Nanobody design against a bacterial methylated-DNA-[protein]-cysteine S-methyltransferase DNA binding domain-containing protein

Target sequence: MLTLVRRIPRGRVATYGDVAELAGRPRAWRAVGTIMSNCRSPTVPCHRVVGAGGRLGGYSEPWRKRQLLREEGIVVGRRAIRQFSQVRWTPR

Starting nanobody, numbered sequentially along the chain: EVQLVESGGGLVQAGGSLGLSCSASGLTLSTNVNGWYRQAPGKQREFVARIGTKGVTIYADTVKGRFTISRDNAKNTVYLQMNSLKPEDTAVYYCSSVDGYDNEYWGQGTLVTVSS

Predicted starting complex, target first:
Amino acid sequence: MLTLVRRIPRGRVATYGDVAELAGRPRAWRAVGTIMSNCRSPTVPCHRVVGAGGRLGGYSEPWRKRQLLREEGIVVGRRAIRQFSQVRWTPR
Amino acid sequence: EVQLVESGGGLVQAGGSLGLSCSASGLTLSTNVNGWYRQAPGKQREFVARIGTKGVTIYADTVKGRFTISRDNAKNTVYLQMNSLKPEDTAVYYCSSVDGYDNEYWGQGTLVTVSS
């Protein structure tokens, strides 16, 4: 799973469902969300994994996720990433 | 007082190039997400390019490979280099800046006209 997350380029994002689908477990998106919220690796871009429609969701460290996304040119609105379809990563 | 002032707009022939500048006063661009947007007559404003606080760039698909956004922190200025211009690039171009509190600032715009 973390290897798949490393593939997300800077300035792009994927949903929990996107990651679950790439992992071959399309119904496991809630489990992906839990793994991402507990992500502590400095080398894995867990901040690039977001909720459906680009929603940041969750309560743990939303300001840091927001800061990291802004560092990569992603504008985060009140509830979701602005222009989410334009920054959504679709490998293939 | 916060001001964003675009400059460099004008008339250019198709295939030509044009450089836009956006100078800021009253805010520091290096700590903001900065961008360029454009609005053609009768159309909605659309995203062109953004540059993040660490210099990562994002482009709309329609301009990728032709346009380059950059920022000079010492001059507090954001640039948009536009190459291989097409008539469909004709629009008023707006500079934007979004701070860490989600305050969004806009310039008044500069007109770019690309003649066929």
């Amino acid at each position: 799973m973390l290897t798949l997350v490393r593939r997300i380029p800077r300035g792009r994002v994927a949903t929990y469902g996107d990651v679950a689908e790439l992992a071959g477990r399309p119904r496991a998106w809630r489990a992906v969300g839990t793994i991402m919220s507990n992500c502590r690796s400095p080398t894995v871009p867990c901040h690039r994994v977001v909720g459906a429609g680009g929603r940041l969701g969750g309560y743990s460290e939303p300001w840091r996720k927001r800061q990291l996304l802004r560092e990569e040119g992603i504008v985060v609105g009140r509830r979701a990433i602005r222009q989410f379809s334009q920054v959504r990563w679709t490998p293939r | 007082e916060v001001q964003l002032v675009e400059s460099g707009g004008g008339l250019v022939q198709a295939g030509g190039s044009l450089g836009l500048s956006c100078s800021a006063s009253g805010l520091t661009l290096s700590t903001n997400v900065n961008g360029w947007y454009r609005q053609a007559p009768g159309k909605q404003r659309e995203f062109v390019a953004r540059i993040g606080t660490k210099g990562v760039t994002i482009y709309a698909d329609t301009v990728k490979g032709r346009f380059t956004i950059s920022r000079d922190n010492a001059k507090n200025t954001v640039y948009l280099q536009m190459n291989s211009l097409k008539p469909e690039d004709t629009a008023v171009y707006y500079c934007s800046s979004v701070d860490g509190y989600d305050n969004e600032y806009w310039g008044q715009g500069t007109l770019v006209t690309v003649s066929s």

All structures and binding effects described here were predicted by computation, and none was measured in the laboratory.

Step 1. T53K, in CDR2, ranked far lower than the starting design. The binder's T53 had rested against the helical target residue R70, and their backbones had shared a hydrogen bond. With lysine there, the complex could not be modelled reliably. Placing a long, positively charged side chain beside an arginine may have been the difficulty. The starting design remained the current lead.

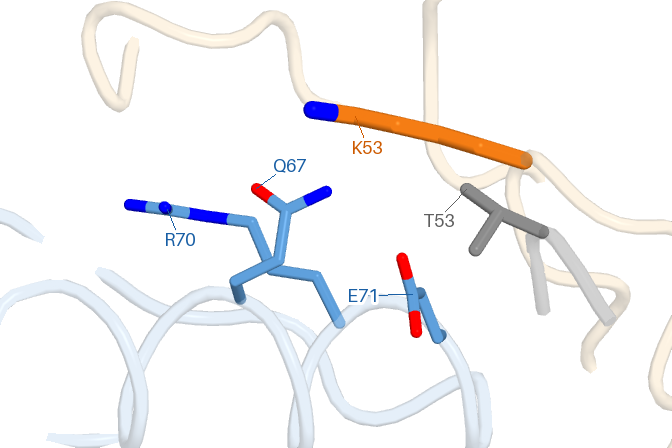
Close-up of T53K with target residues Q67, R70 and E71, showing the old side chain in gray, the new one in orange and the target's residues in blue. Throughout, dashed lines are the polar contacts of just the one model drawn; the discussion ignores those that don't recur across predictions.

Step 2. R50T, also in CDR2, came out ahead in the prediction. The arginine had hydrogen bonded to the target's Q83 and G73 backbone and lain against V75, whereas threonine kept only the bond to G73. Elsewhere, the binder's I58 gained contact with target I74, and its D102 formed a hydrogen bond to the backbone of target R78. Removing a bulky cation from this arginine-rich surface may have let the nanobody settle more closely. R50T was carried forward into the current lead.

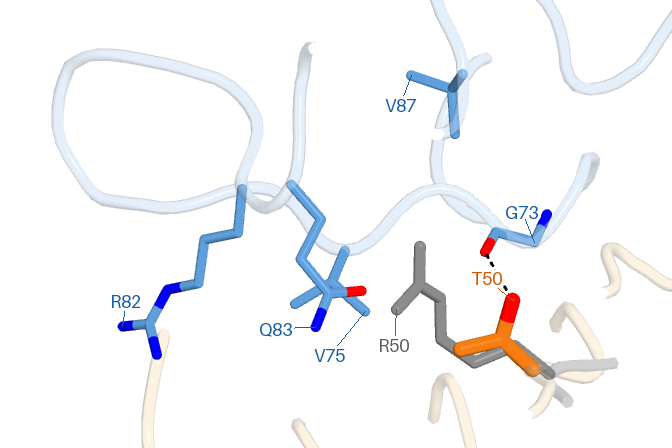
Close-up of R50T with target residues G73, V75, R82, Q83 and V87.

Step 3. V33W fell far behind the current lead in the prediction. This CDR1 valine had nestled against the target's R70, G73 and V75, where a helix gives way to a loop. The tryptophan variant yielded no dependable binding arrangement, which suggested that an indole ring needed more room than the site offered.

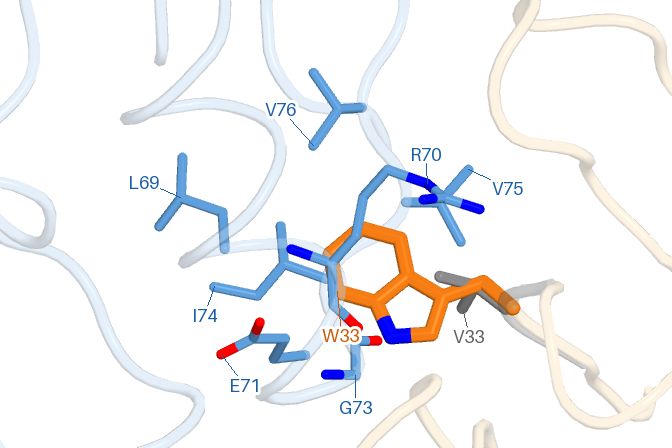
Close-up of V33W, with the variant laid onto the earlier design's pose, among target residues including R70, G73, I74 and V75.

Step 4. With I58S in CDR2, the design ranked much lower. Isoleucine had spanned a largely nonpolar patch made of the target's G11, G73, I74 and V87, while serine only grazed G11. A short, polar side chain probably left that patch uncovered, giving up the benefit of burying it away from water.

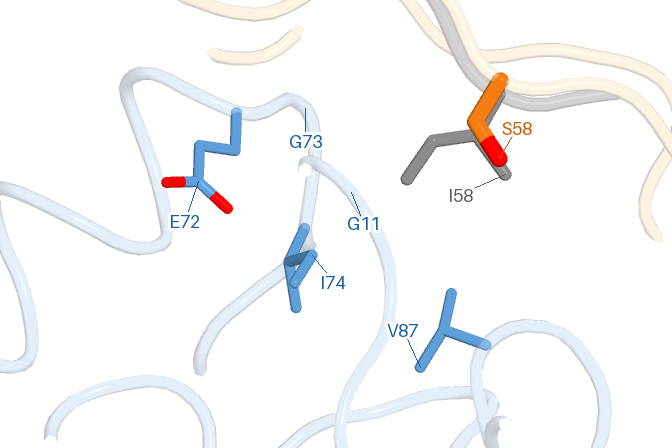
Close-up of I58S with target residues G11, G73, I74 and V87.

Step 5. G100A, in CDR3, left the ranking about where it was. Glycine had made only glancing contact with the target's R66 and R70, and alanine leaned on target W63 instead. The methyl group was accommodated, but its small nonpolar contact brought no clear predicted gain, and the swap was not kept.

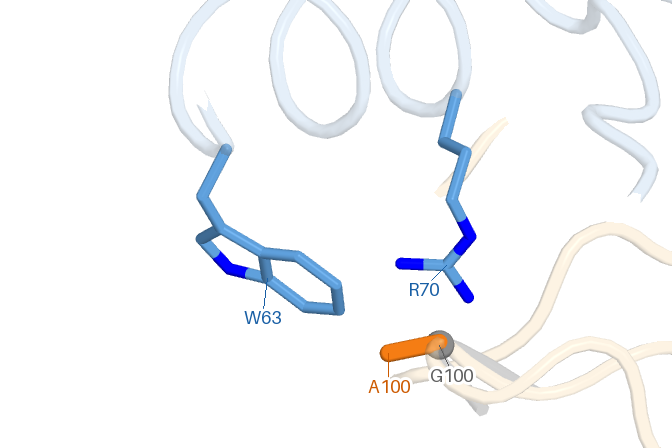
Close-up of G100A with target residues W63 and R70.

Step 6. G100E came out roughly level with the current lead. Where glycine had brushed the target's R66 and R70, glutamate brushed only R70 and formed no salt bridge. Taken with the alanine result, this suggested a position at the rim of the interface, where even a complementary charge had little to engage. Glycine stayed.

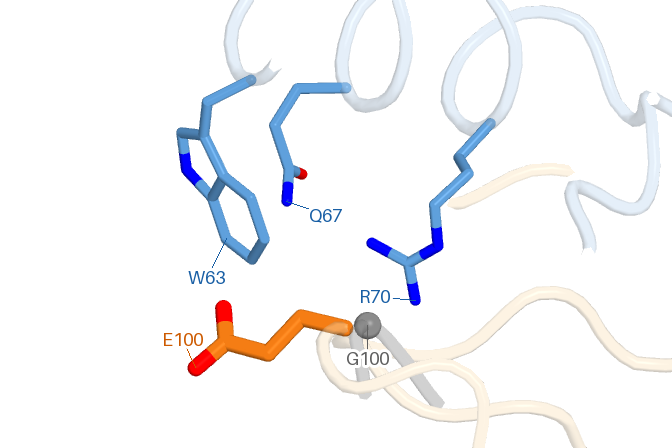
Close-up of G100E with target residues W63, Q67 and R70.

Step 7. The CDR2 swap G52P ranked far below the current lead. Glycine had lain close to the target's R70, E71, E72 and G73, touching them only lightly, and with proline no credible docked structure emerged. Proline adds a ring and restricts the backbone, either of which could have disturbed the close approach of CDR2 to the end of the target helix.

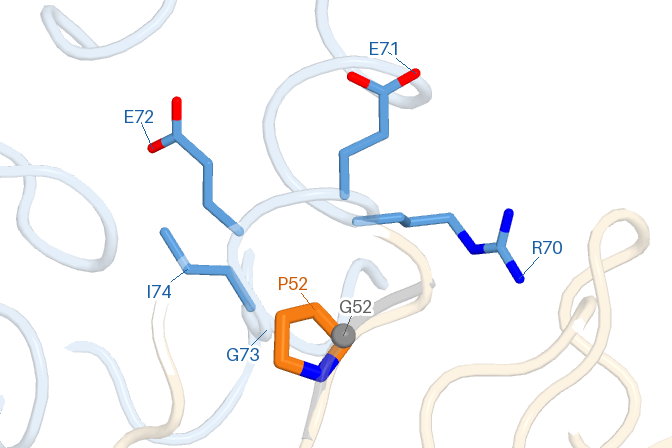
Close-up of G52P, with the variant laid onto the earlier design's pose, beside target residues R70, E71, E72, G73 and I74.

Step 8. K54P came out far behind in the prediction. In the current lead this CDR2 lysine lay against the target's E71, and in the starting design their backbones had also been hydrogen bonded. The proline variant could not be placed on the target with any certainty. Proline has no amide hydrogen to donate and may have reshaped the turn, although the loss of a positive charge near E71 could also have mattered.

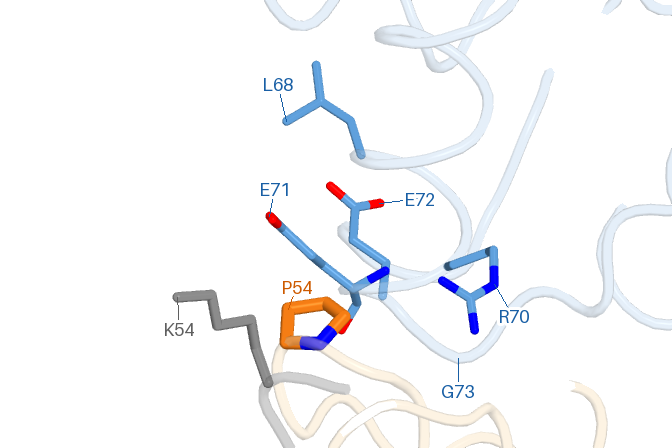
Close-up of K54P, with the variant laid onto the earlier design's pose, beside target residues including R70, E71 and E72.

Step 9. T31V, in CDR1, made no appreciable difference to the ranking. Threonine and valine both hydrogen bonded to the target's R70 through the binder's main chain. Exchanging a hydroxyl for a methyl group left that bond in place, so the side chain appeared to contribute little. The current lead kept its threonine.

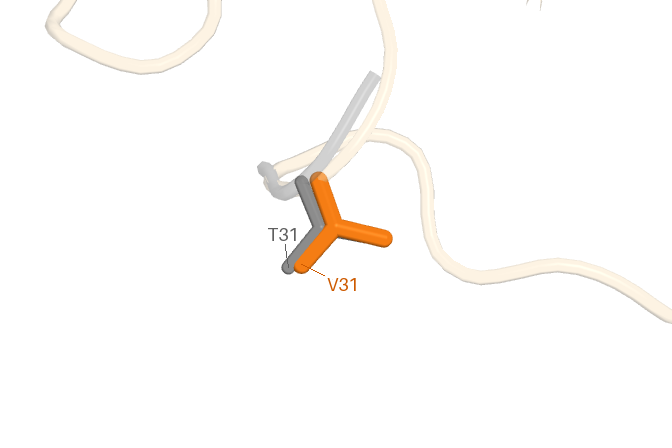
Close-up of T31V, with no target residue near enough to be drawn.

Step 10. T53L ranked about even with the current lead. Leucine preserved both the backbone hydrogen bond and the packing that threonine had made with the target's R70, and it also reached E71. The binder's K54 gained a salt bridge to target E71 and its D102 came against target R78, but its V98 lost a backbone hydrogen bond to R70. These changes may have offset one another, and the swap was not adopted. Since leucine was tolerated, the result with lysine in step 1 more likely reflected charge or reach than bulk alone.

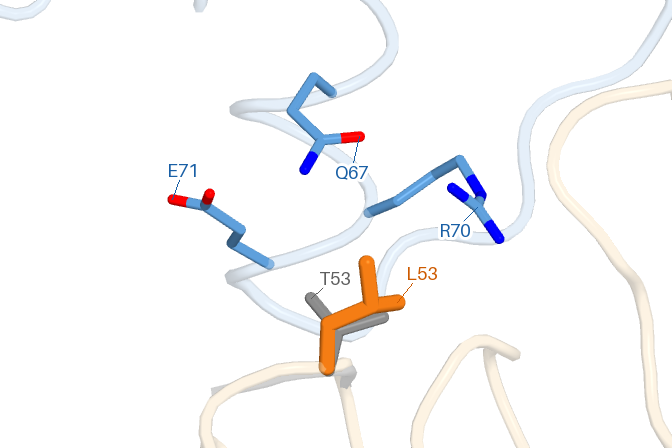
Close-up of T53L with target residues Q67, R70 and E71.

Step 11. D102Y, in CDR3, ranked higher than the current lead. Aspartate had touched the target's G77, hydrogen bonded to the R78 backbone and formed a salt bridge with R82. Tyrosine gave up those polar links, but lay across target R66, V76, G77 and R78 and hydrogen bonded to R66. A broad ring suits the exposed backbone of a loop and the aliphatic stems of arginines, and that coverage was probably worth more than an ion pair at the surface. D102Y joined R50T in the current lead.

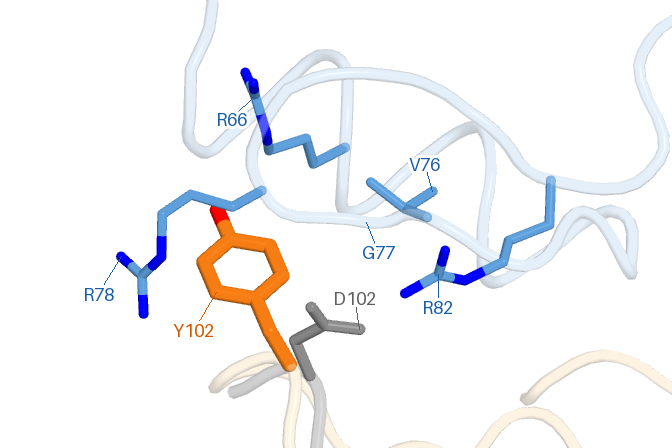
Close-up of D102Y with target residues R66, V76, G77, R78 and R82.

Step 12. V33I dropped the design far down the ranking. Valine had been touching the target's R70, G73, I74 and V75, and isoleucine retained all of these except I74. That small difference hardly explained so large a fall, especially as the valine had not touched I74 in the starting design either. The site may simply have been too tight for an additional carbon.

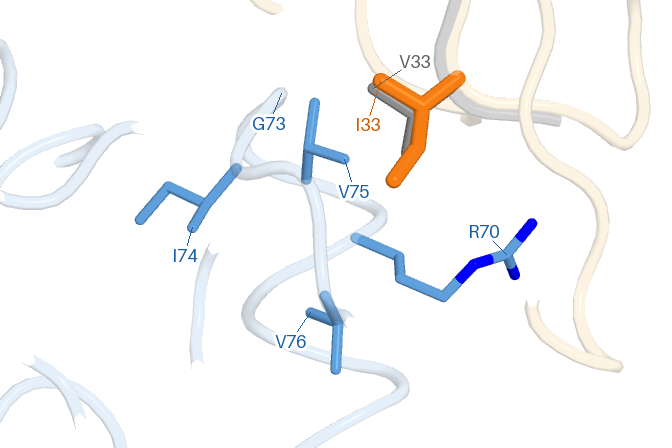
Close-up of V33I with target residues R70, G73, I74, V75 and V76.

Step 13. G55Y, in CDR2, came out neither ahead nor behind in the prediction. Like the glycine before it, tyrosine only skimmed the target's E71, so the ring presumably pointed away from the interface. The binder's framework residue Y37 picked up a hydrogen bond to target Q83, without any evident benefit. The current lead was unchanged.

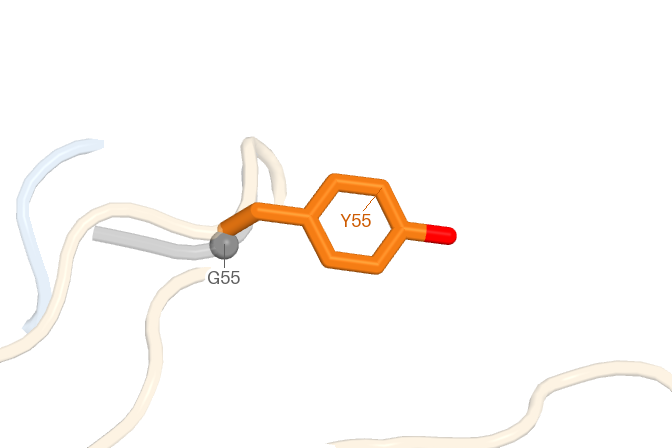
Close-up of G55Y, with no target residue close enough to appear.

Step 14. V33N ranked much lower than the current lead. Asparagine made hydrogen bonds to the target's R70, including its backbone, and still lay against R70 and V75, but it lost valine's contacts with G73 and I74. The new bonds probably failed to repay the cost of stripping water from an amide and giving up a close nonpolar fit. As with tryptophan and isoleucine, a poorer match in shape was a plausible cause.

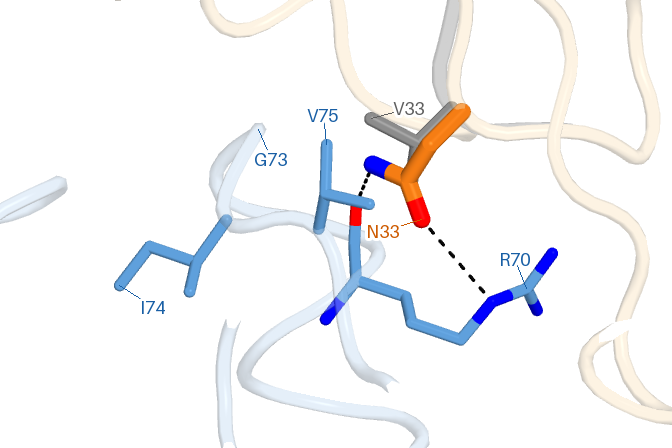
Close-up of V33N with target residues R70, G73, I74 and V75.

Step 15. V33F finished far behind in the prediction. Valine's packing against the target's R70, G73, I74 and V75 gave way to a model with no trustworthy placement of the binder. Phenylalanine is nonpolar like valine but considerably larger, so the result again pointed to a site with strict limits on size and shape. Valine was retained.

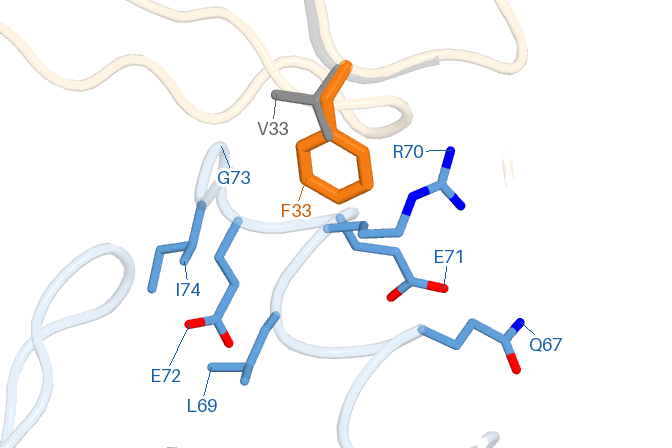
Close-up of V33F, with the variant laid onto the earlier design's pose, among target residues including R70, E71, G73 and I74.

Step 16. With T31D, the ranking held roughly steady. Aspartate kept the main-chain hydrogen bond that threonine had made to the target's R70, and its carboxylate found no salt bridge. Polar, nonpolar and acidic side chains had now performed alike here, as expected for a position that acts through its backbone. The swap was not carried forward.

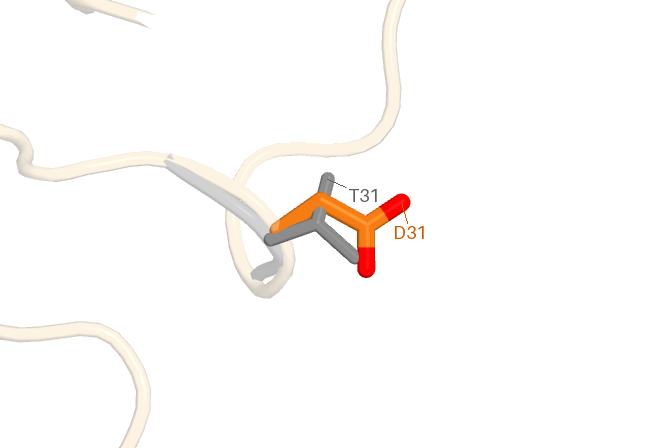
Close-up of T31D, with no target residue within drawing range.

Step 17. V56Y, in CDR2, came out ahead of the current lead in the prediction. Valine and tyrosine both rested against the target's R10 and E72, so no new contact partner accounted for the gain. The ring may have covered those long, charged side chains more fully, as an aromatic face is well suited to lying against arginine. The swap was kept.

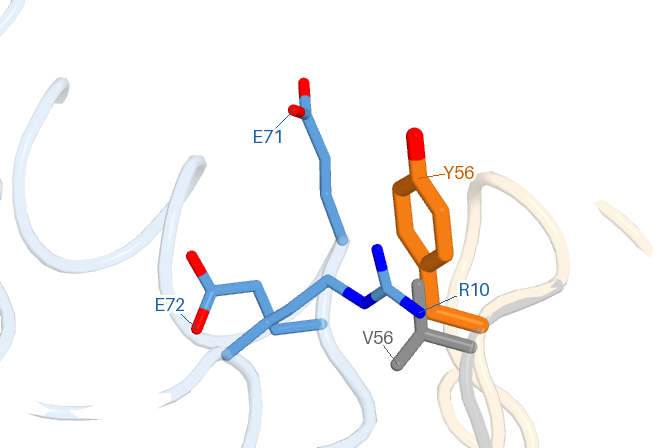
Close-up of V56Y with target residues R10, E71 and E72.

The best design of the run carried R50T+V56Y+D102Y and ranked far higher than the starting nanobody, with a confidently predicted interface.

Final sequence: EVQLVESGGGLVQAGGSLGLSCSASGLTLSTNVNGWYRQAPGKQREFVATIGTKGYTIYADTVKGRFTISRDNAKNTVYLQMNSLKPEDTAVYYCSSVDGYYNEYWGQGTLVTVSS

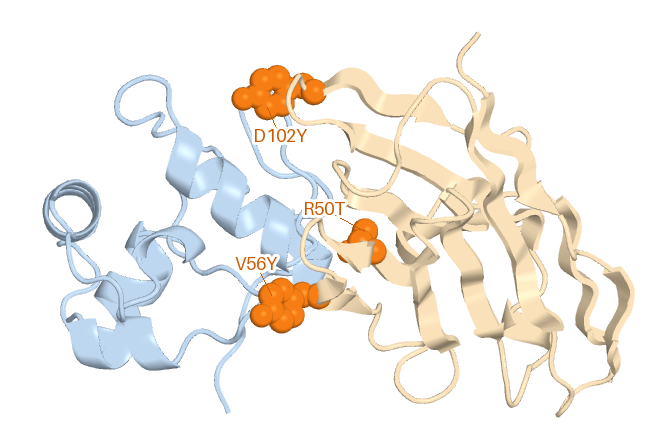
The whole final complex, with the target in pale blue, the binder in pale orange and the side chains that differ from the start as orange spheres.

The predictions favored a close fit around the end of the target's R70 helix and the loop that follows it. On the binder, that meant valine at position 33 against target R70, G73 and V75, and a substantial nonpolar side chain, isoleucine, at 58 over target G11, G73, I74 and V87. At binder position 50, a small threonine bonding to the target's G73 backbone was preferred to arginine. Binder positions 31 and 53 held target R70 through backbone hydrogen bonds, with threonine, valine or aspartate tolerated at 31 and threonine or leucine at 53.

On either side of that core, the predictions favored tyrosine against the target's arginines, with binder Y56 on R10 and E72, and binder Y102 on R66 and the V76 to R78 stretch. The final model also had the binder's Y37 and F47 against target Q83, its V98 against V75, and salt bridges from its D61 to R12 and its E104 to R82, though no swap tested these.

The changes to avoid in the binder, going by the predictions, were anything larger or more polar than valine at 33, a small polar residue at 58, lysine at 53, and proline at 52 or 54. The swaps tried at 31, 55 and 100 gained nothing. Overall, a well-fitted shape and broad packing counted for more in the predictions than added charges or hydrogen bonds.